# Reading a nanobody interface on ThiS

A single tryptophan sits on a helix of our target, offering a broad aromatic surface for a binder to lean against. The target is ThiS, a sulfur carrier protein from Paenibacillus, and the binder is a nanobody. Every structure and every effect on binding here is inferred by computation, not observed in an experiment.

Here is the target: MQQLTINGKFMDIPEEVHTVQHLLEWLQMSNRIVIVEHNEQIVMKTEHVDKRIQHGDKIEIVHFVGGG

And here is the starting nanobody: QVQLVESGGGLVQPGGSLRLSCAASGSIFSLNPHGWYRQAPGKQRELVAHITITGTAYYADSVKGRFTISRDNAKNTVYLQMNSLKPEDTAVYYCNELSPELLLAPGTTPEEYLSWGQGTQVTVSS

Folding the sequences together gives this model.
């Protein structure tokens, strides 16, 4: 297990979650329009698949809610 | 609110099998990710298995090849099939549900975005 801070909250996640894209898939947010900050740096959508995550990282995810 | 009820625990000999069930109720949207955790006396609670809504499963190394997590979305039930049980698998097993929507929302607490069952005892002893 590795621990992240996600939107200010501590979460234990599987070590198999290696990238921002993996994190979004794990959270079931991969089909949503989101803005991601990794350690206070914006991660562009094209970077999600390559941006690595490690224990102790701070992640902010802002997603846009569509009409129901 | 979501209520989680574990069942299927018990006493079994080494090498035996058990199937745990976790029934979720109290929400029409119980399609969130679920997991099984365990806590042995004097140890921290540890992840055993996790399953997404699409059926992707994650396992702790100590149980790979012996345990299988699955879900029946029509019944809002998550299962843990435990085979080749060992004495070190003795623990209270808890299921949980994560709400990613509540996790990401401002000002929510762990009690709001994580739901836990009461636990079911699994004892593996000769």
């Amino acid at each position: 297990m590795q621990q992240l801070t996600i939107n200010g909250k501590f979460m234990d996640i599987p070590e198999e979650v290696h990238t921002v894209q993996h994190l979004l898939e794990w959270l079931q947010m991969s089909n949503r329009i989101v803005i991601v900050e990794h350690n206070e740096q914006i991660v562009m959508k094209t970077e999600h698949v390559d941006k690595r995550i490690q224990h102790g990282d701070k992640i902010e995810i802002v997603h846009f809610v569509g009409g129901g | 609110q979501v209520q989680l009820v574990e069942s299927g625990g018990g006493l079994v000999q080494p090498g035996g099998s058990l199937r745990l069930s976790c029934a979720a109720s109290g929400s029409i949207f119980s399609l969130n990710p679920h997991g099984w955790y365990r806590q042995a006396p004097g140890k921290q609670r540890e992840l055993v298995a996790h399953i997404t809504i699409t059926g992707t499963a994650y396992y702790a190394d100590s149980v790979k090849g012996r345990f299988t997590i699955s879900r029946d979305n029509a019944k809002n039930t998550v299962y843990l099939q435990m085979n080749s049980l060992k004495p070190e698998d003795t623990a209270v097993y808890y299921c949980n549900e994560l709400s990613p929507e509540l996790l990401l929302a401002p000002g929510t607490t762990p009690e709001e975005y994580l739901s836990w069952g009461q636990g079911t005892q699994v004892t593996v002893s000769s």

We number each chain sequentially, with no antibody scheme, which makes that tryptophan Trp26. The binder's CDR2 loop meets it through His50 and Tyr58, while binder Pro33 and Ile53 rest on the nearby target Gln28. CDR3 runs along the target strand carrying Lys9 and Met11, and reaches across to target Met29, Arg32 and Ile61.

Mutations are always in the binder. Each mutant is made from the best design so far, the parent, and compared with it.

## The strand and its neighbours

We begin with Tyr58 to Trp and Leu103 to Trp. This mutant scores far below the parent. Tyr58 ordinarily lies against target Pro14, Glu16 and Trp26, while Leu103 covers target Lys9 and Met11 and makes a backbone hydrogen bond to the lysine. The mutant cannot be placed reliably, so we have no new contacts to inspect. Perhaps the larger rings do not fit.

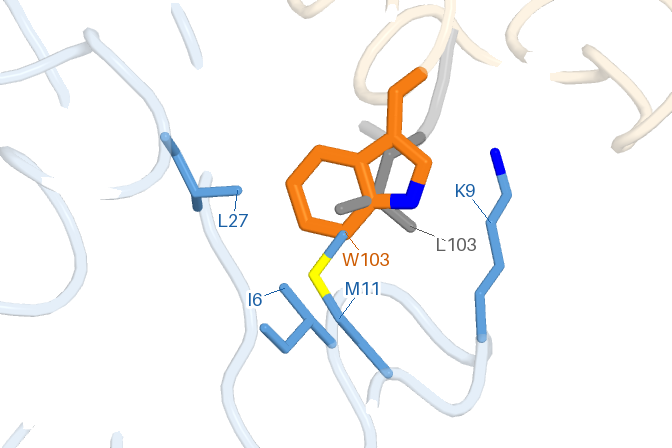
Leu103 to Trp, with the old side chain in gray, the new one in orange, and target Ile6, Lys9, Met11 and Leu27 in blue. Only one of the repeated predictions is pictured each time, with dashes for its possible hydrogen bonds; the text follows the consensus of the predictions, so the two can differ.

At the same positions, take Tyr58 to Arg and Leu103 to Ile. The pair is predicted to be harmful, and again the binding geometry is uncertain. Arginine removes an aromatic ring from beside target Trp26, and isoleucine puts a branch next to a hydrogen-bonded backbone. Either could be responsible.

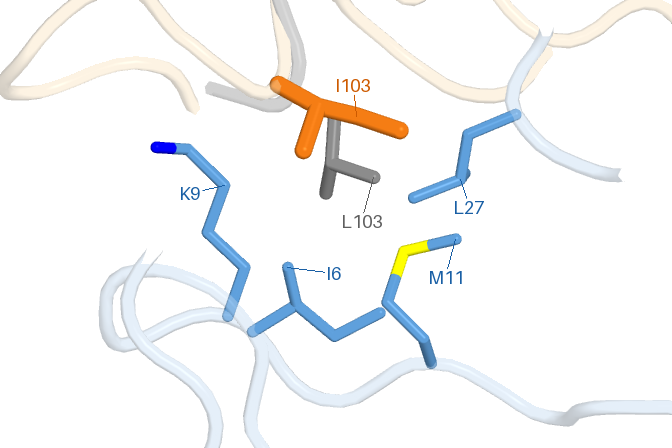
Leu103 to Ile, beside target Ile6, Lys9, Met11 and Leu27.

Now Pro33 to Gly, in CDR1, with Thr108 to Ser, in CDR3. The mutant scores below the parent. Serine keeps threonine's hydrogen bond to target Lys9, but glycine hardly reaches target Gln28, where the proline ring rests in the parent. Contacts also rearrange around target Trp26 and Leu27, and binder Leu102 loses its backbone bond to Lys9. A looser CDR1 is one plausible cause.

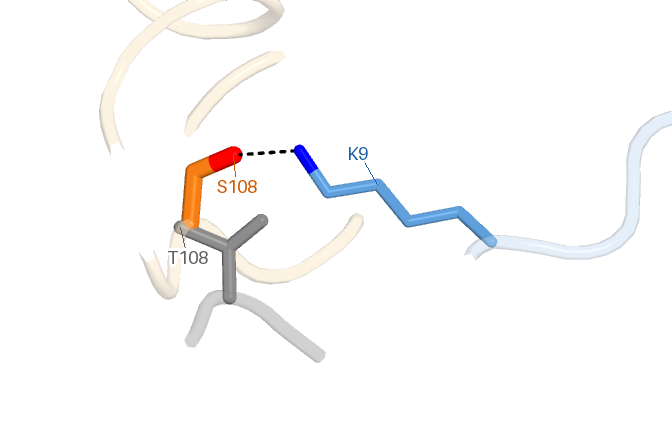
Thr108 to Ser, next to target Lys9.

Leu102 to Phe with Leu104 to Lys is predicted to be severely damaging. In the parent, Leu102 bonds through its backbone to target Lys9. Leu104 does the same with target Asn7, and settles its side chain among target Met29, Ile61 and His63. No dependable pose emerges for the mutant, but putting a charge in that largely nonpolar patch is likely to be costly.

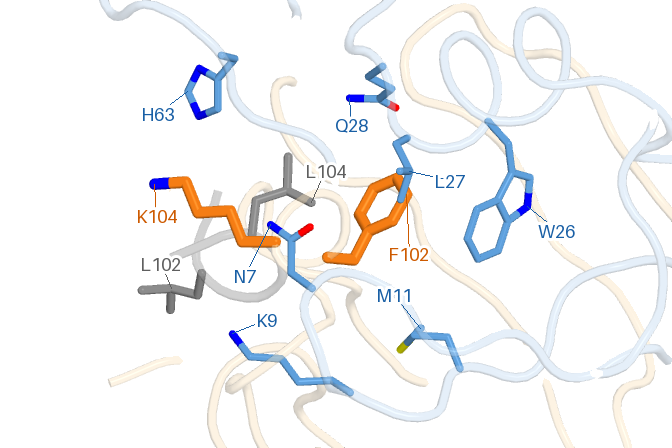
Leu104 to Lys and Leu102 to Phe, laid onto the parent's pose, with target residues including Asn7, Lys9 and His63.

Next come Leu31 to Phe and Tyr113 to Arg, which together score far below the parent. Leu31 only grazes target Gln28, whereas Tyr113 lies against target Lys9 and Met11. Arginine would replace that ring with a positive charge beside a lysine. Repulsion is a reasonable guess, though there is no trustworthy complex to confirm it.

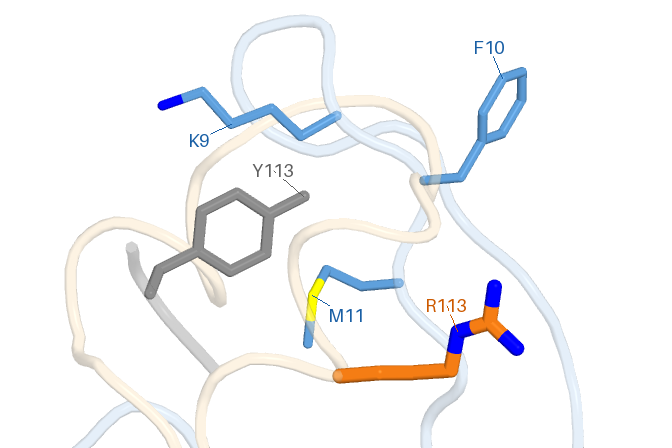
Tyr113 to Arg, laid onto the parent's pose, near target Lys9, Phe10 and Met11.

## The end of the helix

Consider Leu31 to Glu with Thr52 to His. This pair is predicted to be helpful, and the mutant becomes the parent. Position 31 still only brushes target Gln28. At position 52, threonine scarcely reaches that glutamine, but histidine presses against both Gln28 and Trp26 and hydrogen bonds to the target backbone at Glu25 and Trp26. Filling this space probably helps, although we cannot separate it from the effect of Glu31.

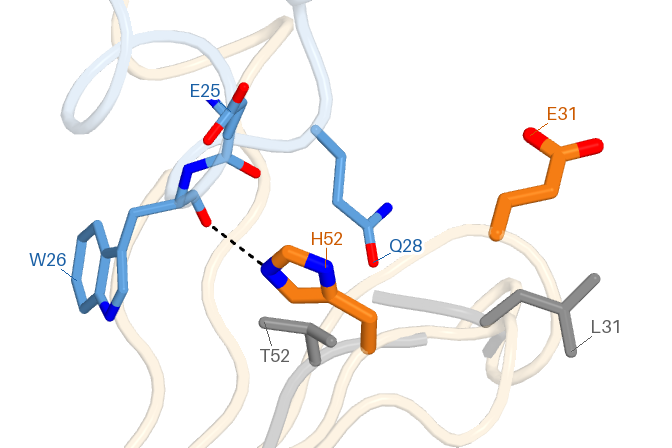
Thr52 to His and Leu31 to Glu, with target Glu25, Trp26 and Gln28.

From this parent, we take His52 to Thr and Leu98 to Gln. The mutant scores far below it and has no well-defined placement. The reversion removes histidine's reach to the helix. Leu98 has only glancing contact with target Met11, Trp26 and Leu27 in this parent, but those are greasy neighbours, and a polar amide may sit poorly among them.

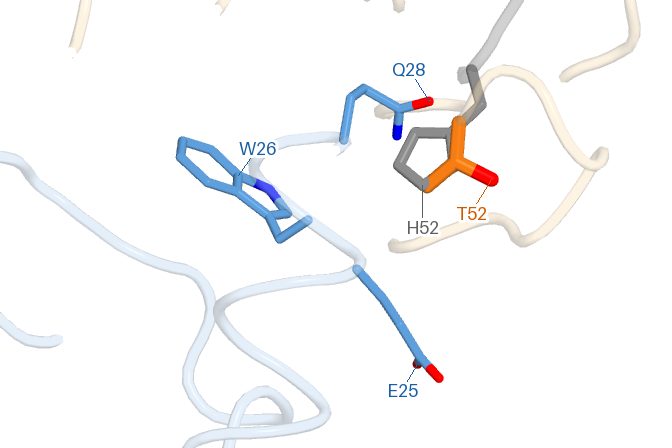
His52 to Thr, facing target Glu25, Trp26 and Gln28.

Now His52 to Ile with Ile53 to Gln. These are predicted to be strongly advantageous, giving a new parent that carries Glu31, Ile52 and Gln53. Isoleucine gives up histidine's hydrogen bonds and fits against target Glu25, Trp26 and Gln28. Gln53 keeps both the backbone bond and the side-chain contact that Ile53 makes with Gln28.

Elsewhere, binder Ser30 gains a backbone bond to Gln28, while binder Pro100 leaves target Leu27 and binder Leu102 loses its bond to target Lys9. A close nonpolar fit at position 52 may matter more than hydrogen bonding, though Gln53 may share the credit.

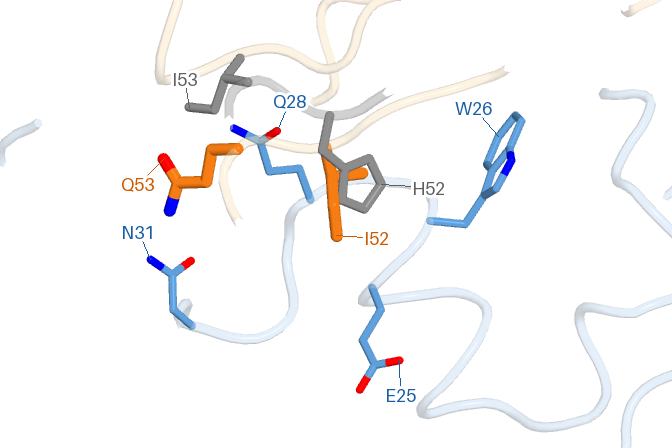
His52 to Ile and Ile53 to Gln, with target Glu25, Trp26, Gln28 and Asn31.

## The polar side chains: target Arg32, Gln28 and Lys9

Glu101 to Tyr with Ala105 to Arg is predicted to be very harmful. Glu101 forms a salt bridge with target Arg32, whereas tyrosine merely skims target His63. Position 105 keeps its backbone bond to target Lys9. The lost charge pair is the natural suspect, although an arginine near that lysine could add to the cost.

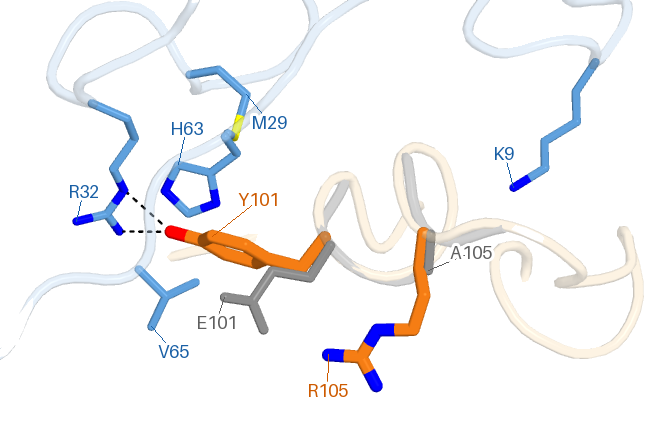
Glu101 to Tyr and Ala105 to Arg, with target residues including Lys9, Arg32 and His63.

In CDR1, we have Glu31 to Asp and Pro33 to Arg. The mutant scores far below the parent. Both positions meet target Gln28 in this parent, Glu31 through a backbone bond and Pro33 through its ring. The mutant's pose is unresolved, but like the earlier glycine, it hints that a compact, rigid proline suits this spot.

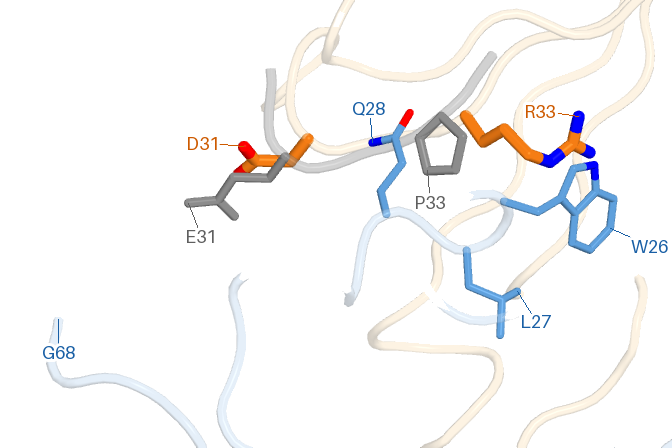
Pro33 to Arg and Glu31 to Asp, with target Trp26, Leu27, Gln28 and Gly68.

Take Ser30 to Leu and Thr108 to Lys. Together they are predicted to be highly damaging. Leu30 has no lasting contact with the target, so serine's backbone bond to Gln28 is gone. Lys108 loses threonine's hydrogen bond to target Lys9 and hardly meets it, as we might expect of like charges. Either loss could matter.

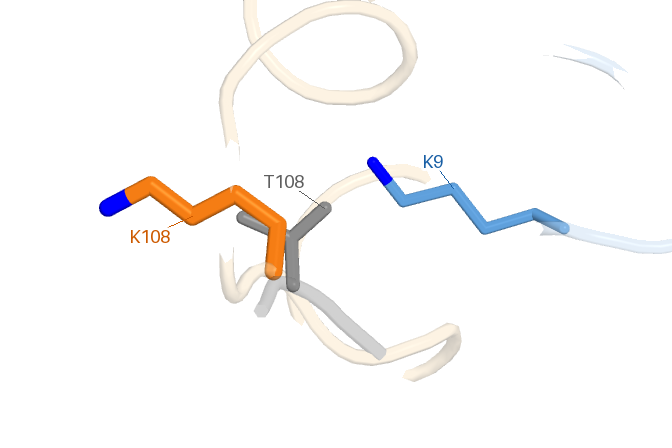
Thr108 to Lys, next to target Lys9.

With Gly107 to Arg and Tyr113 to Trp, the mutant scores far below the parent. Glycine just brushes target Lys9, and arginine finds no stable partner. Tryptophan keeps tyrosine's contact with Lys9 and adds target Met11, but the binder shifts. Binder Pro110 now meets Lys9, and binder Leu103 reaches target Met29 while losing its backbone bond to Lys9. At target Gln28, the bond from binder Ser30 and the packing from binder Gln53 disappear. The new contacts seem to come at the expense of the overall fit.

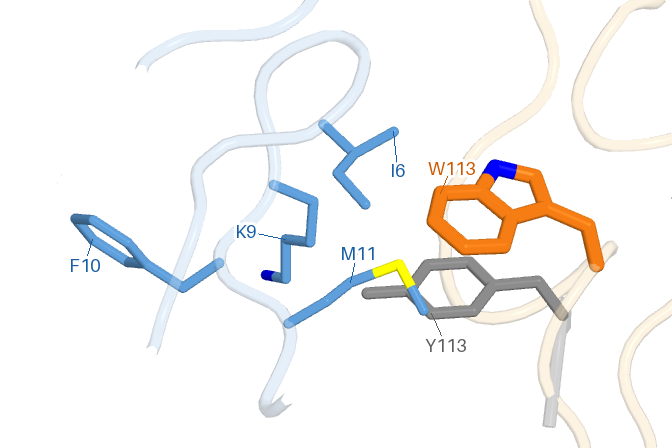
Tyr113 to Trp, beside target Ile6, Lys9, Phe10 and Met11.

Glu31 to Leu and Ile52 to Thr restore the starting residues at those positions, and this is predicted to be very harmful. Leu31 keeps the backbone bond to target Gln28. Thr52 touches Gln28 but no longer covers target Glu25 and Trp26, and Gln28 also loses its bond from binder Ser30 and its packing with binder Gln53. This mutant differs from the start only by Gln53, so that mutation alone cannot supply the whole gain. The contacts point toward Ile52.

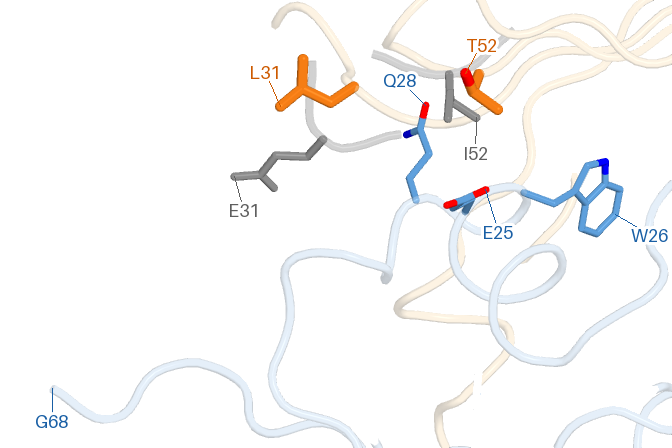
Ile52 to Thr and Glu31 to Leu, with target Glu25, Trp26, Gln28 and Gly68.

Now Gln53 to Leu with Glu101 to Asp, a mutant that scores below the parent. Leucine retains the backbone bond to target Gln28 but loses glutamine's packing there. Aspartate preserves the salt bridge to target Arg32. The cost may come from the lost packing, or from making that bridge with a shorter side chain.

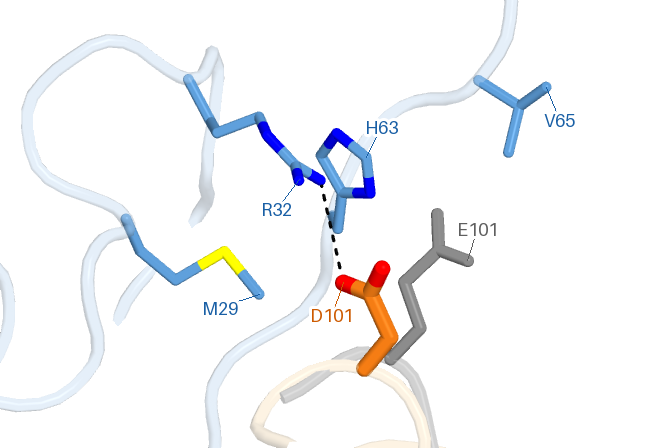
Glu101 to Asp, with target Met29, Arg32, His63 and Val65.

## The nonpolar surface: target Trp26, Met11 and Met29

His50 to Asp with Leu103 to Arg is predicted to be severely damaging. His50 rests on target Trp26 and hydrogen bonds to its backbone, while Leu103 covers target Lys9 and Met11. No convincing complex forms in the model. Both mutations bring charge onto packing surfaces, and arginine may also repel the lysine.

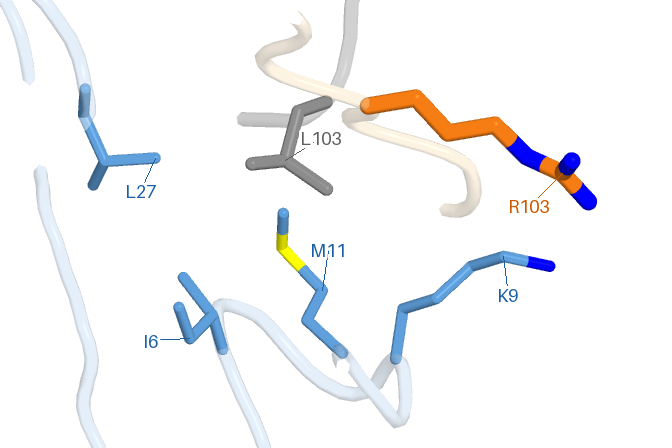
Leu103 to Arg, beside target Ile6, Lys9, Met11 and Leu27.

Next, Leu98 to Lys with Tyr113 to Glu. This mutant scores far below the parent, and its position on the target is uncertain. Glutamate could in principle pair with target Lys9, but it sacrifices the ring that lies against that residue. Lys98, meanwhile, brings charge to where leucine borders target Met11, Trp26 and Leu27. Both changes plausibly cost nonpolar cover.

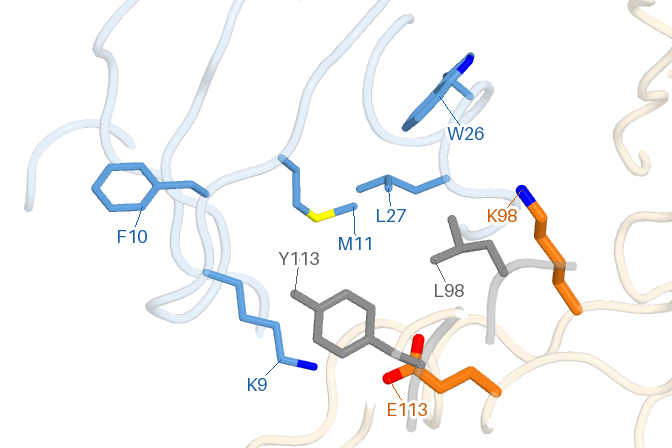
Tyr113 to Glu and Leu98 to Lys, with target Lys9, Phe10, Met11, Trp26 and Leu27.

Asn32 to Ser with Tyr113 to Arg is predicted to be very harmful, again without a reliable pose. Asn32 makes only faint contact with target Gln28, so suspicion falls on losing tyrosine's contact with target Lys9. Mutants with either charge at position 113 fare badly, as does the one with tryptophan. That suggests tyrosine's particular shape matters beyond any repulsion, although each case includes another mutation.

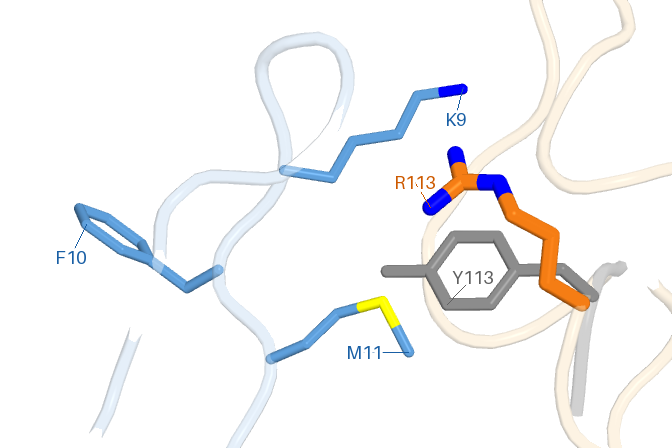
Tyr113 to Arg, near target Lys9, Phe10 and Met11.

Consider Ser30 to Ile with Leu104 to Met. The mutant scores far below the parent. Ile30 keeps the backbone bond to target Gln28. Methionine stays against target Met29 and Ile61 and adds target His63, but loses leucine's backbone bond and packing with target Asn7. Binder Tyr113 also gains contact with target Met11. The added contacts apparently do not compensate, and leucine's branched shape may be what holds the loop against Asn7.

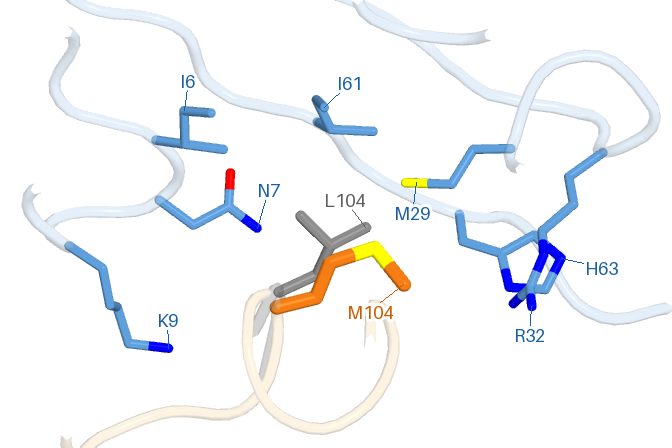
Leu104 to Met, with target residues including Asn7, Met29, Ile61 and His63.

## The whole interface

The best design carries Leu31 to Glu, Thr52 to Ile and Ile53 to Gln. It scores far above the starting nanobody, and its interface is predicted with moderate confidence.

Here is its sequence: QVQLVESGGGLVQPGGSLRLSCAASGSIFSENPHGWYRQAPGKQRELVAHIIQTGTAYYADSVKGRFTISRDNAKNTVYLQMNSLKPEDTAVYYCNELSPELLLAPGTTPEEYLSWGQGTQVTVSS

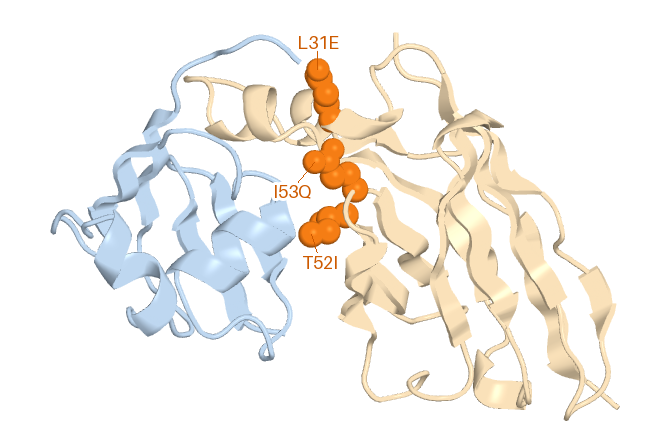
The whole final complex, with the target in pale blue, the binder in pale orange and the side chains that differ from the start as orange spheres.

So what does ThiS want from a binder? Because the mutations come in pairs, preferences at single positions remain inferences. At the helix, the predictions favor a nonpolar side chain at binder position 52 that spans target Glu25, Trp26 and Gln28, as isoleucine does. They also favor keeping the rings of binder His50 and Tyr58 on Trp26, and surrounding Gln28 with binder Pro33, Gln53 and backbone bonds from positions 30 and 31.

In CDR3, they favor leucines at 103 and 104, with backbone bonds to target Lys9 and Asn7. They favor a small hydroxyl side chain at 108 and tyrosine at 113 beside Lys9, leucine at 98, and an acid at 101 facing target Arg32. Framework Leu47 and Lys64 also contact the target, but remain untested.

The predictions argue against charges on the nonpolar patches, positive side chains near target Lys9, and extra bulk that gains contact while displacing the backbone hydrogen bonds.